# Mutating a minibinder against an IrrE N-terminal-like domain

The target is an IrrE N-terminal-like domain-containing protein from Bacillaceae.

Target sequence: MNYQFTPLEDSVRYLYQKLHINVPSQIDMISIASNLGIWLHFVDFESAAIDRNGLYSILINRSLSSQQQWEDFGHELGHVLFHCGHQWFLPEGFIAYQENKANNFALQFCVPTFMLLKLSPPPTKREFIHEVSTTFNVTPLFASRRIEHFENQILGITYSQKFREAISSC

Starting binder: MPPTDGELYLLDGMTKEEQSDFRAQIEAMAKRNGMSLAAFVELFMEDLGFDESQRESMRAARKRYVRKKARENQ

Folding the sequences together gives this model.
């Protein structure tokens, strides 16, 4: 079965290709921010993104674990790259929508599909969660959510292929 | 109430619209962290630890802004 990349997964793959990052060990948050022209700071308050007339800064809460910091970076980067509006002026429902999109970006940016596909899945779900967590430096909860998203995508591809095969035989 | 030195530094080189937008971002962050705006701005400035290169860049932006305003006023 050939995995079909979504538009978001393609965008993430393209971003990593531009950064010359092909394997998890090459992922370095500070280098990524620098190459994207985003100012990265570690702070004593909750993580955030700031837009100062097109000069983007990502602020990361320094008291968090390195895994949570990486997850927060992915979330704030999602706001910087894929949301154009200033959420301070938006209705609360639209703000929740934008937060959901940033969370979805973070899952796929912090654990990119094209790297995840190269792993040999271990026998159990628990072992797979641990492998993803350690390989991509994310929390076990984040890894679990990412694996669920990945499995759902595979399931959707399988059903789509079965539907196309069914109508072709008619 | 006059702006703090931190507020003036953070807003330097911005138009009125840019200052309003950036101030709103800072106010939201202060609220999210349960802090007064004044206290948050002090923490923000301390944590960002503007180094010599960043301060020089912002000082240059201020000079460009001042020169632009002088030209507009003849």
């Amino acid at each position: 079965m050939n995995y079909q990349f979504t538009p978001l997964e393609d965008s993430v793959r393209y971003l990593y290709q531009k950064l010359h990052i092909n394997v998890p060990s090459q992922i370095d948050m500070i280098s990524i921010a620098s190459n994207l022209g985003i100012w990265l700071h570690f702070v004593d308050f909750e993580s955030a993104a700031i837009d100062r007339n097109g000069l983007y800064s990502i602020l990361i809460n320094r008291s968090l674990s390195s895994q949570q910091q990486w997850e927060d970076f992915g979330h704030e980067l999602g706001h910087v790259l894929f949301h154009c509006g200033h959420q301070w002026f938006l209705p609360e429902g639209f703000i929740a929508y934008q937060e959901n999109k940033a969370n979805n970006f973070a899952l796929q940016f912090c654990v990119p599909t094209f790297m995840l596909l190269k792993l040999s899945p271990p026998p159990t779900k628990r072992e797979f969660i641990h492998e993803v967590s350690t390989t991509f430096n994310v929390t076990p909860l984040f890894a679990s959510r990412r694996i669920e998203h990945f499995e759902n995508q595979i399931l959707g591809i399988t059903y789509s292929q079965k539907f196309r095969e069914a109508i072709s035989s008619c | 109430m006059p702006p703090t030195d931190g507020e003036l530094y953070l807003l330097d080189g911005m138009t009125k619209e840019e200052q309003s937008d950036f101030r709103a971002q800072i106010e939201a962050m202060a609220k999210r962290n349960g802090m007064s705006l004044a206290a948050f701005v002090e923490l923000f400035m301390e944590d960002l630890g503007f180094d010599e290169s960043q301060r020089e860049s912002m000082r240059a932006a201020r000079k460009r802004y001042v020169r632009k305003k002088a030209r507009e006023n003849q």

All structures and effects described here are computational predictions for the binding interface, not measurements.

## The surface around target F45

The first candidate is M29F+L43M. Binder M29, on helix 2, lies against target F45, A48 and I50, while L43, on helix 3, also meets F45. Predicted binding is far weaker than for the starting design, our initial baseline, and no reliable pose emerges. A rigid ring may fit poorly where flexible methionine sat, though either mutation could be responsible.

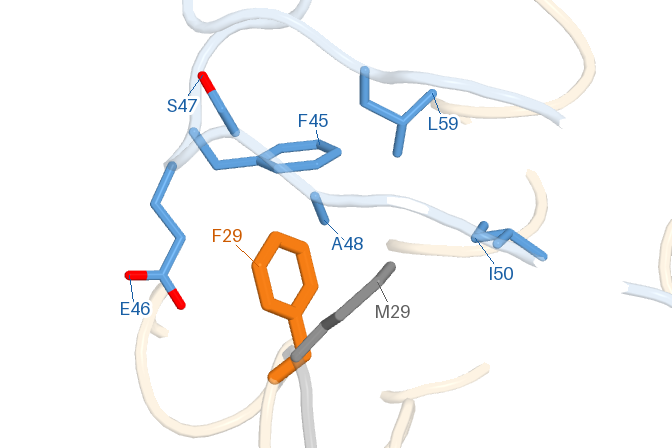
M29F beside target F45, A48 and I50, with the old side chain gray, the new one orange and target residues blue. Dashes in these pictures mark polar contacts in a single prediction; the text counts only contacts that most of the models share.

F44Q+L48V alters two residues on helix 3: F44 rests on target F45, I50 and L59, and L48 on target H41. Predicted affinity falls sharply, and the binder has no dependable placement. A polar amide and a shorter side chain probably cover this largely nonpolar surface less well.

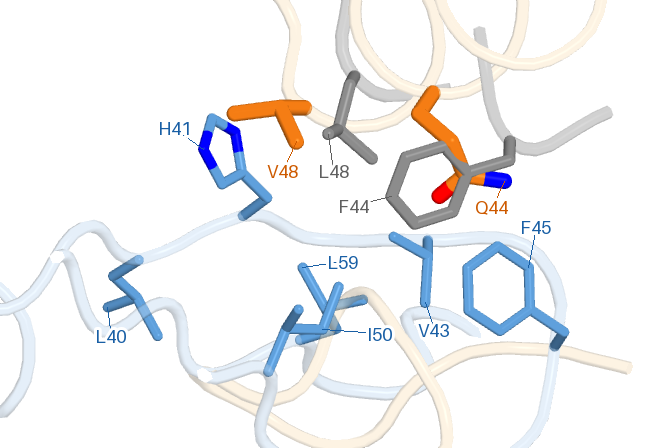
F44Q+L48V laid onto the baseline pose, near target H41, F45, I50 and L59.

Next comes D47N. Binder D47 touches target V43 and D44 and hydrogen-bonds to the D44 backbone, which puts two negative charges close together. The predicted effect is positive, and D47N enters the baseline. N47 keeps those contacts, reaches target F45 and adds a hydrogen bond to the D44 side chain. A neutral amide of similar size likely turns repulsion into attraction, outweighing losses elsewhere, such as binder D21's bond to target H86.

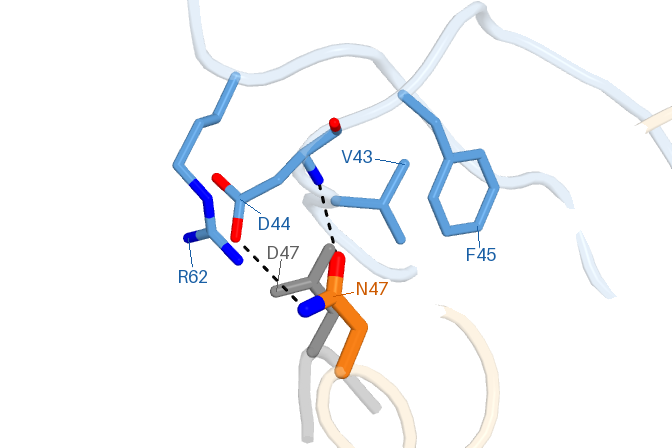
D47N with target V43, D44, F45 and R62.

In E18Q+F40W+L43H, the original E18 touches target N53, F40 touches F45, and L43 touches D44 and F45. This candidate is predicted to bind much worse, with no trustworthy pose. Extra bulk and polarity beside F45 are plausible causes, but so is the lost charge at position 18.

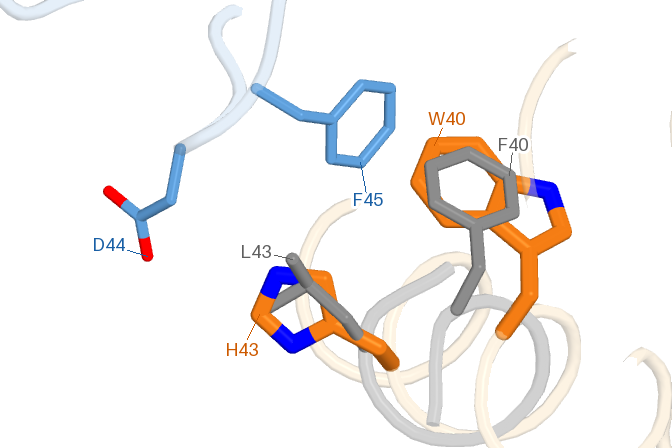
F40W and L43H near target D44 and F45.

M29I+F40M changes the methionine spanning target F45, A48 and I50, along with the ring resting on F45. Predicted binding is weaker, so the baseline stands. M40 still meets F45, but I29 no longer reaches I50, and the pose shifts. Side-chain shape appears to matter here, beyond simply being hydrophobic.

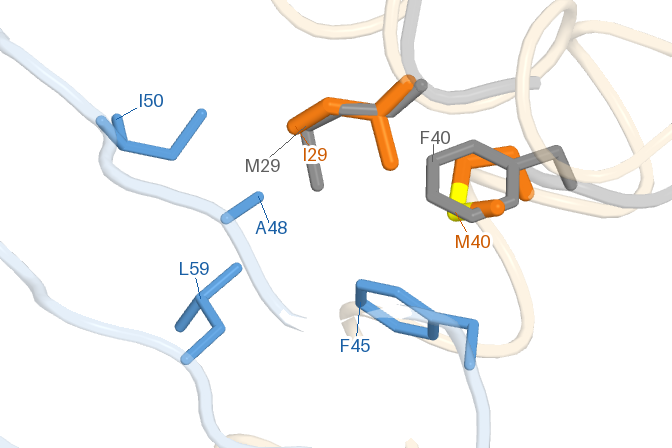
M29I+F40M with target F45, A48, I50 and L59.

## The binder's N-terminal region

L11V+G13T changes two loop residues that make no consistent contact with the target. Predicted affinity rises, and both mutations are carried forward. Neither new residue makes steady contact in this model, but binder E18 gains a salt bridge to target R52, Y9 reaches I50 and A24 reaches F89, while L10 and F22 lose contacts with R52. The β-branched side chains may restrict the loop and reposition its neighbors, although the contacts alone cannot establish this.

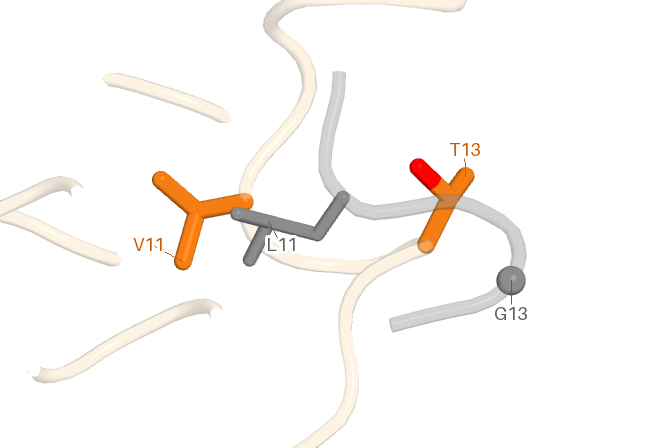
L11V and G13T, with the old binder laid onto the new pose and no target residue close enough to draw.

P3K+N73G pairs a loop residue lying on target W39 with a helix 4 residue that has no lasting target contact. Predicted binding is essentially unchanged, and the baseline stays. K3 still touches W39, perhaps because lysine's hydrocarbon stem can stand in for the proline ring.

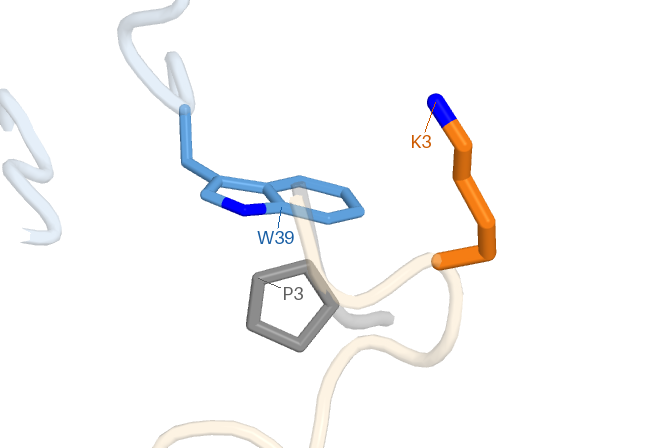
P3K beside target W39, with the old binder laid onto the new pose.

The next candidate is L8F+Y9Q+L48N. On helix 1, L8 touches target W39 and hydrogen-bonds to R52 through its backbone, while Y9 lies on I50 and bonds to S57; on helix 3, L48 touches H41. The predicted effect is strongly negative, leaving the pose uncertain. Replacing a ring and a leucine with amides probably removes useful packing, and F8 may also crowd its site.

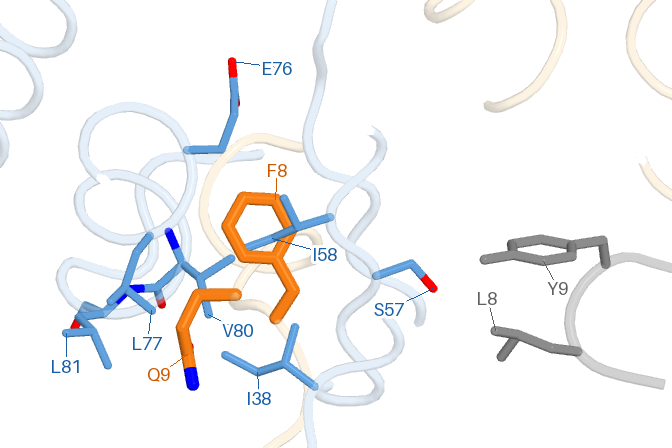
L8F and Y9Q laid onto the baseline pose, with target residues including I38, S57 and I58.

In P2W+D5Q+Q25H, P2 starts out against target W39 and D5 against H41, while Q25, on helix 2, touches W88 and hydrogen-bonds to the D51 backbone. The combination is predicted to diminish binding greatly. W2 and Q5 make no steady contacts, and H25 touches I50 and W88 but lacks the backbone bond. Binder Y9's contacts with I50 and S57 and the E18 salt bridge also vanish, suggesting that the disturbance spreads.

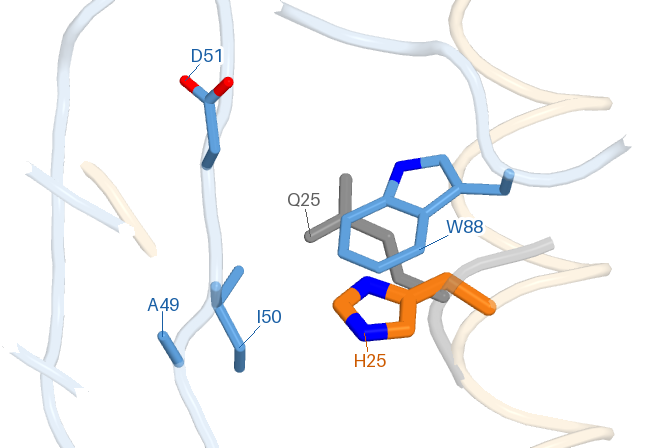
Q25H with target A49, I50, D51 and W88.

## Around target H41 and D44

L48M+K68L replaces the leucine against target H41 and a helix 4 lysine with no regular target contact. Predicted affinity holds about level, and neither mutation is kept. M48 retains H41 and also reaches target L59, so the site seems to tolerate a long nonpolar side chain without rewarding the added contact.

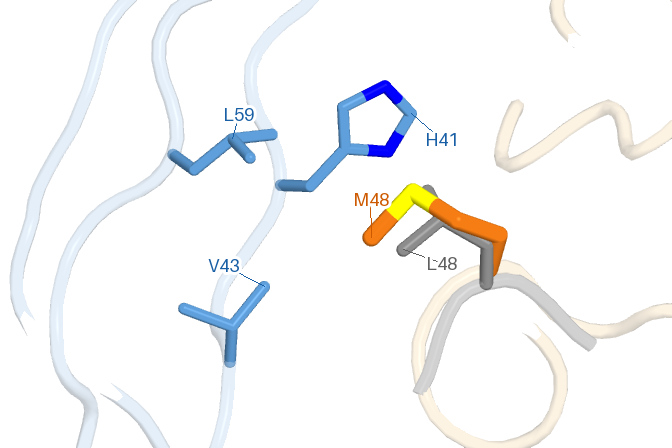
L48M with target H41, V43 and L59.

D5Y+L43Y places tyrosines where D5 meets target H41 and where L43 meets target D44 and F45. Predicted binding is much weaker, and the model finds no convincing pose. One or both rings may be too large for these sites.

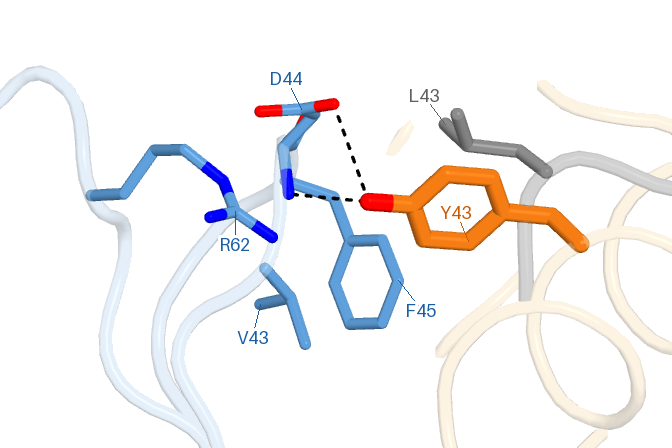
L43Y near target V43, D44, F45 and R62.

## Target W88 and the neighboring strands

In P3K+A28F+R71A, only P3 has a steady target contact beforehand, with W39; A28 sits on helix 2 and R71 on helix 4. The candidate is predicted to boost binding, and all three mutations join the baseline. F28 now lies against target Q87 and W88, whereas K3 only grazes W39 and A71 stays out of contact. New aromatic packing is the likeliest explanation, given that P3K made little difference in its earlier pairing, but A28F is never tested alone.

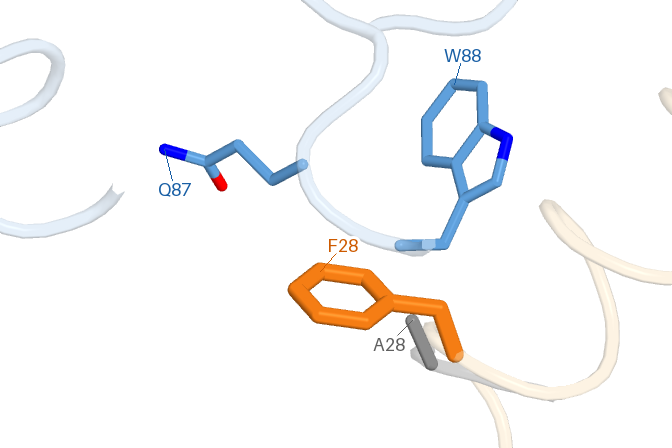
A28F with target Q87 and W88.

D5A+Y9F alters helix 1. In the current baseline, D5 touches target W39 and H41 and hydrogen-bonds to H41 and S57, while Y9 touches I50, D51, R52 and S57 and also bonds to S57. This candidate is predicted to bind better, so both mutations stay. A5 merely brushes W39 and H41, F9 keeps I50 and R52, and binder P2 and F22 regain W39 and I50, respectively. The lost hydrogen bonds may not have repaid the cost of stripping water from those polar groups, and alanine also suits a helix.

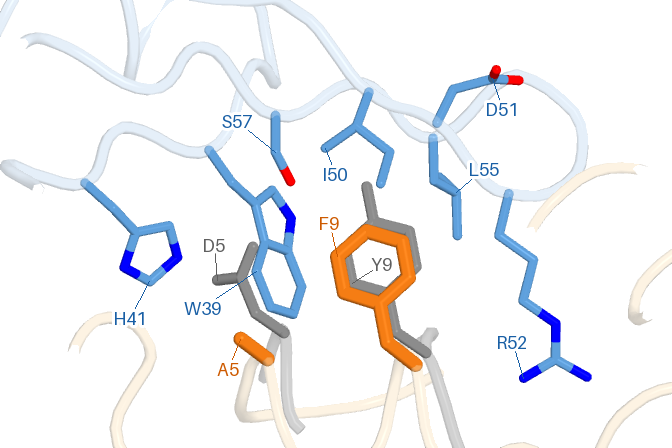
D5A+Y9F with target W39, H41, I50, R52 and S57.

F9Y+Q25Y+L43M acts on three helices. F9 touches target I50 and R52, Q25 touches I50 and W88 and bonds to the D51 backbone, and L43 touches D44 and F45. Predicted affinity drops steeply, and no credible pose remains. Since earlier baselines accommodate Y9, suspicion falls more on L43M or on the bulky Y25, which may be unable to make glutamine's hydrogen bond.

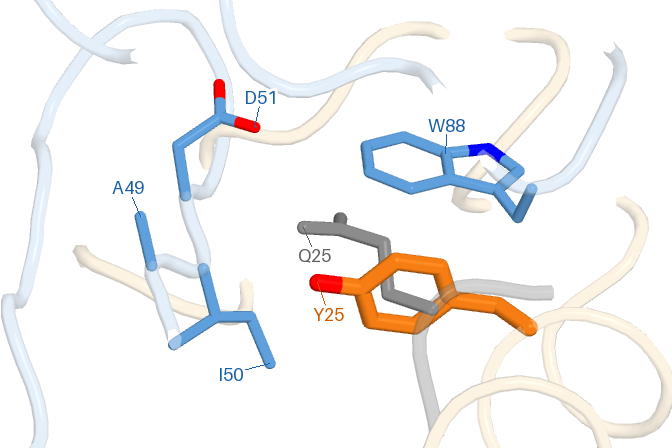
Q25Y laid onto the baseline pose, near target A49, I50, D51 and W88.

A24D+F40Y adds polar groups where A24 meets target W88 and F89 and where F40 meets target F45. The predicted effect is heavily negative. D24 keeps W88 but loses F89, Y40 still touches F45, and binder E18 packs less against target R52. A charge against aromatic rings is probably costly, though the added hydroxyl may contribute.

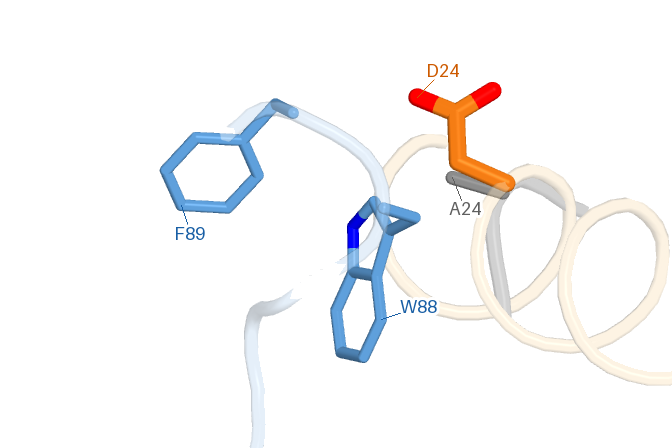
A24D with target W88 and F89.

## The resulting complex

The best design carries P3K+D5A+Y9F+L11V+G13T+A28F+D47N+R71A. It is predicted to bind far better than the starting design, with a confidently modelled interface.

Final binder: MPKTAGELFLVDTMTKEEQSDFRAQIEFMAKRNGMSLAAFVELFMENLGFDESQRESMRAARKRYVRKKAAENQ

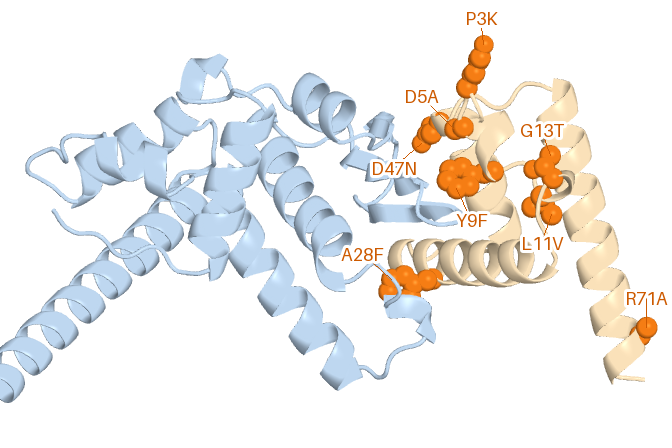
The whole final complex, with the target pale blue, the binder pale orange and side chains that differ from the start as orange spheres.

## What this target wants from a binder

The predictions favor well-fitted nonpolar side chains over the target's strands and adjoining loop. Binder F9, F22, M29 and F44 cover target I50, F40 and L43 cover F45, and P2 and L8 meet W39. Leucine or methionine suits position 48, against H41 and L59. Beside target W88, the favored arrangement is a small alanine at 24 and an aromatic ring at 28.

Polar groups are favored where they have suitable partners: neutral N47 with target D44, Q25 with the D51 backbone, and E18 with R52 and N53. In the final model, T13 also hydrogen-bonds to R52. Position 5 does well as alanine, at least alongside F9.

The predictions argue against a negative charge next to target D44 or against W88 and F89. They also discourage replacing binder Q25, M29, F40 or L43, or putting polar amides at 9, 44 or 48. Only the D44 lesson rests on a single mutation; the other warnings come from combinations and are less certain.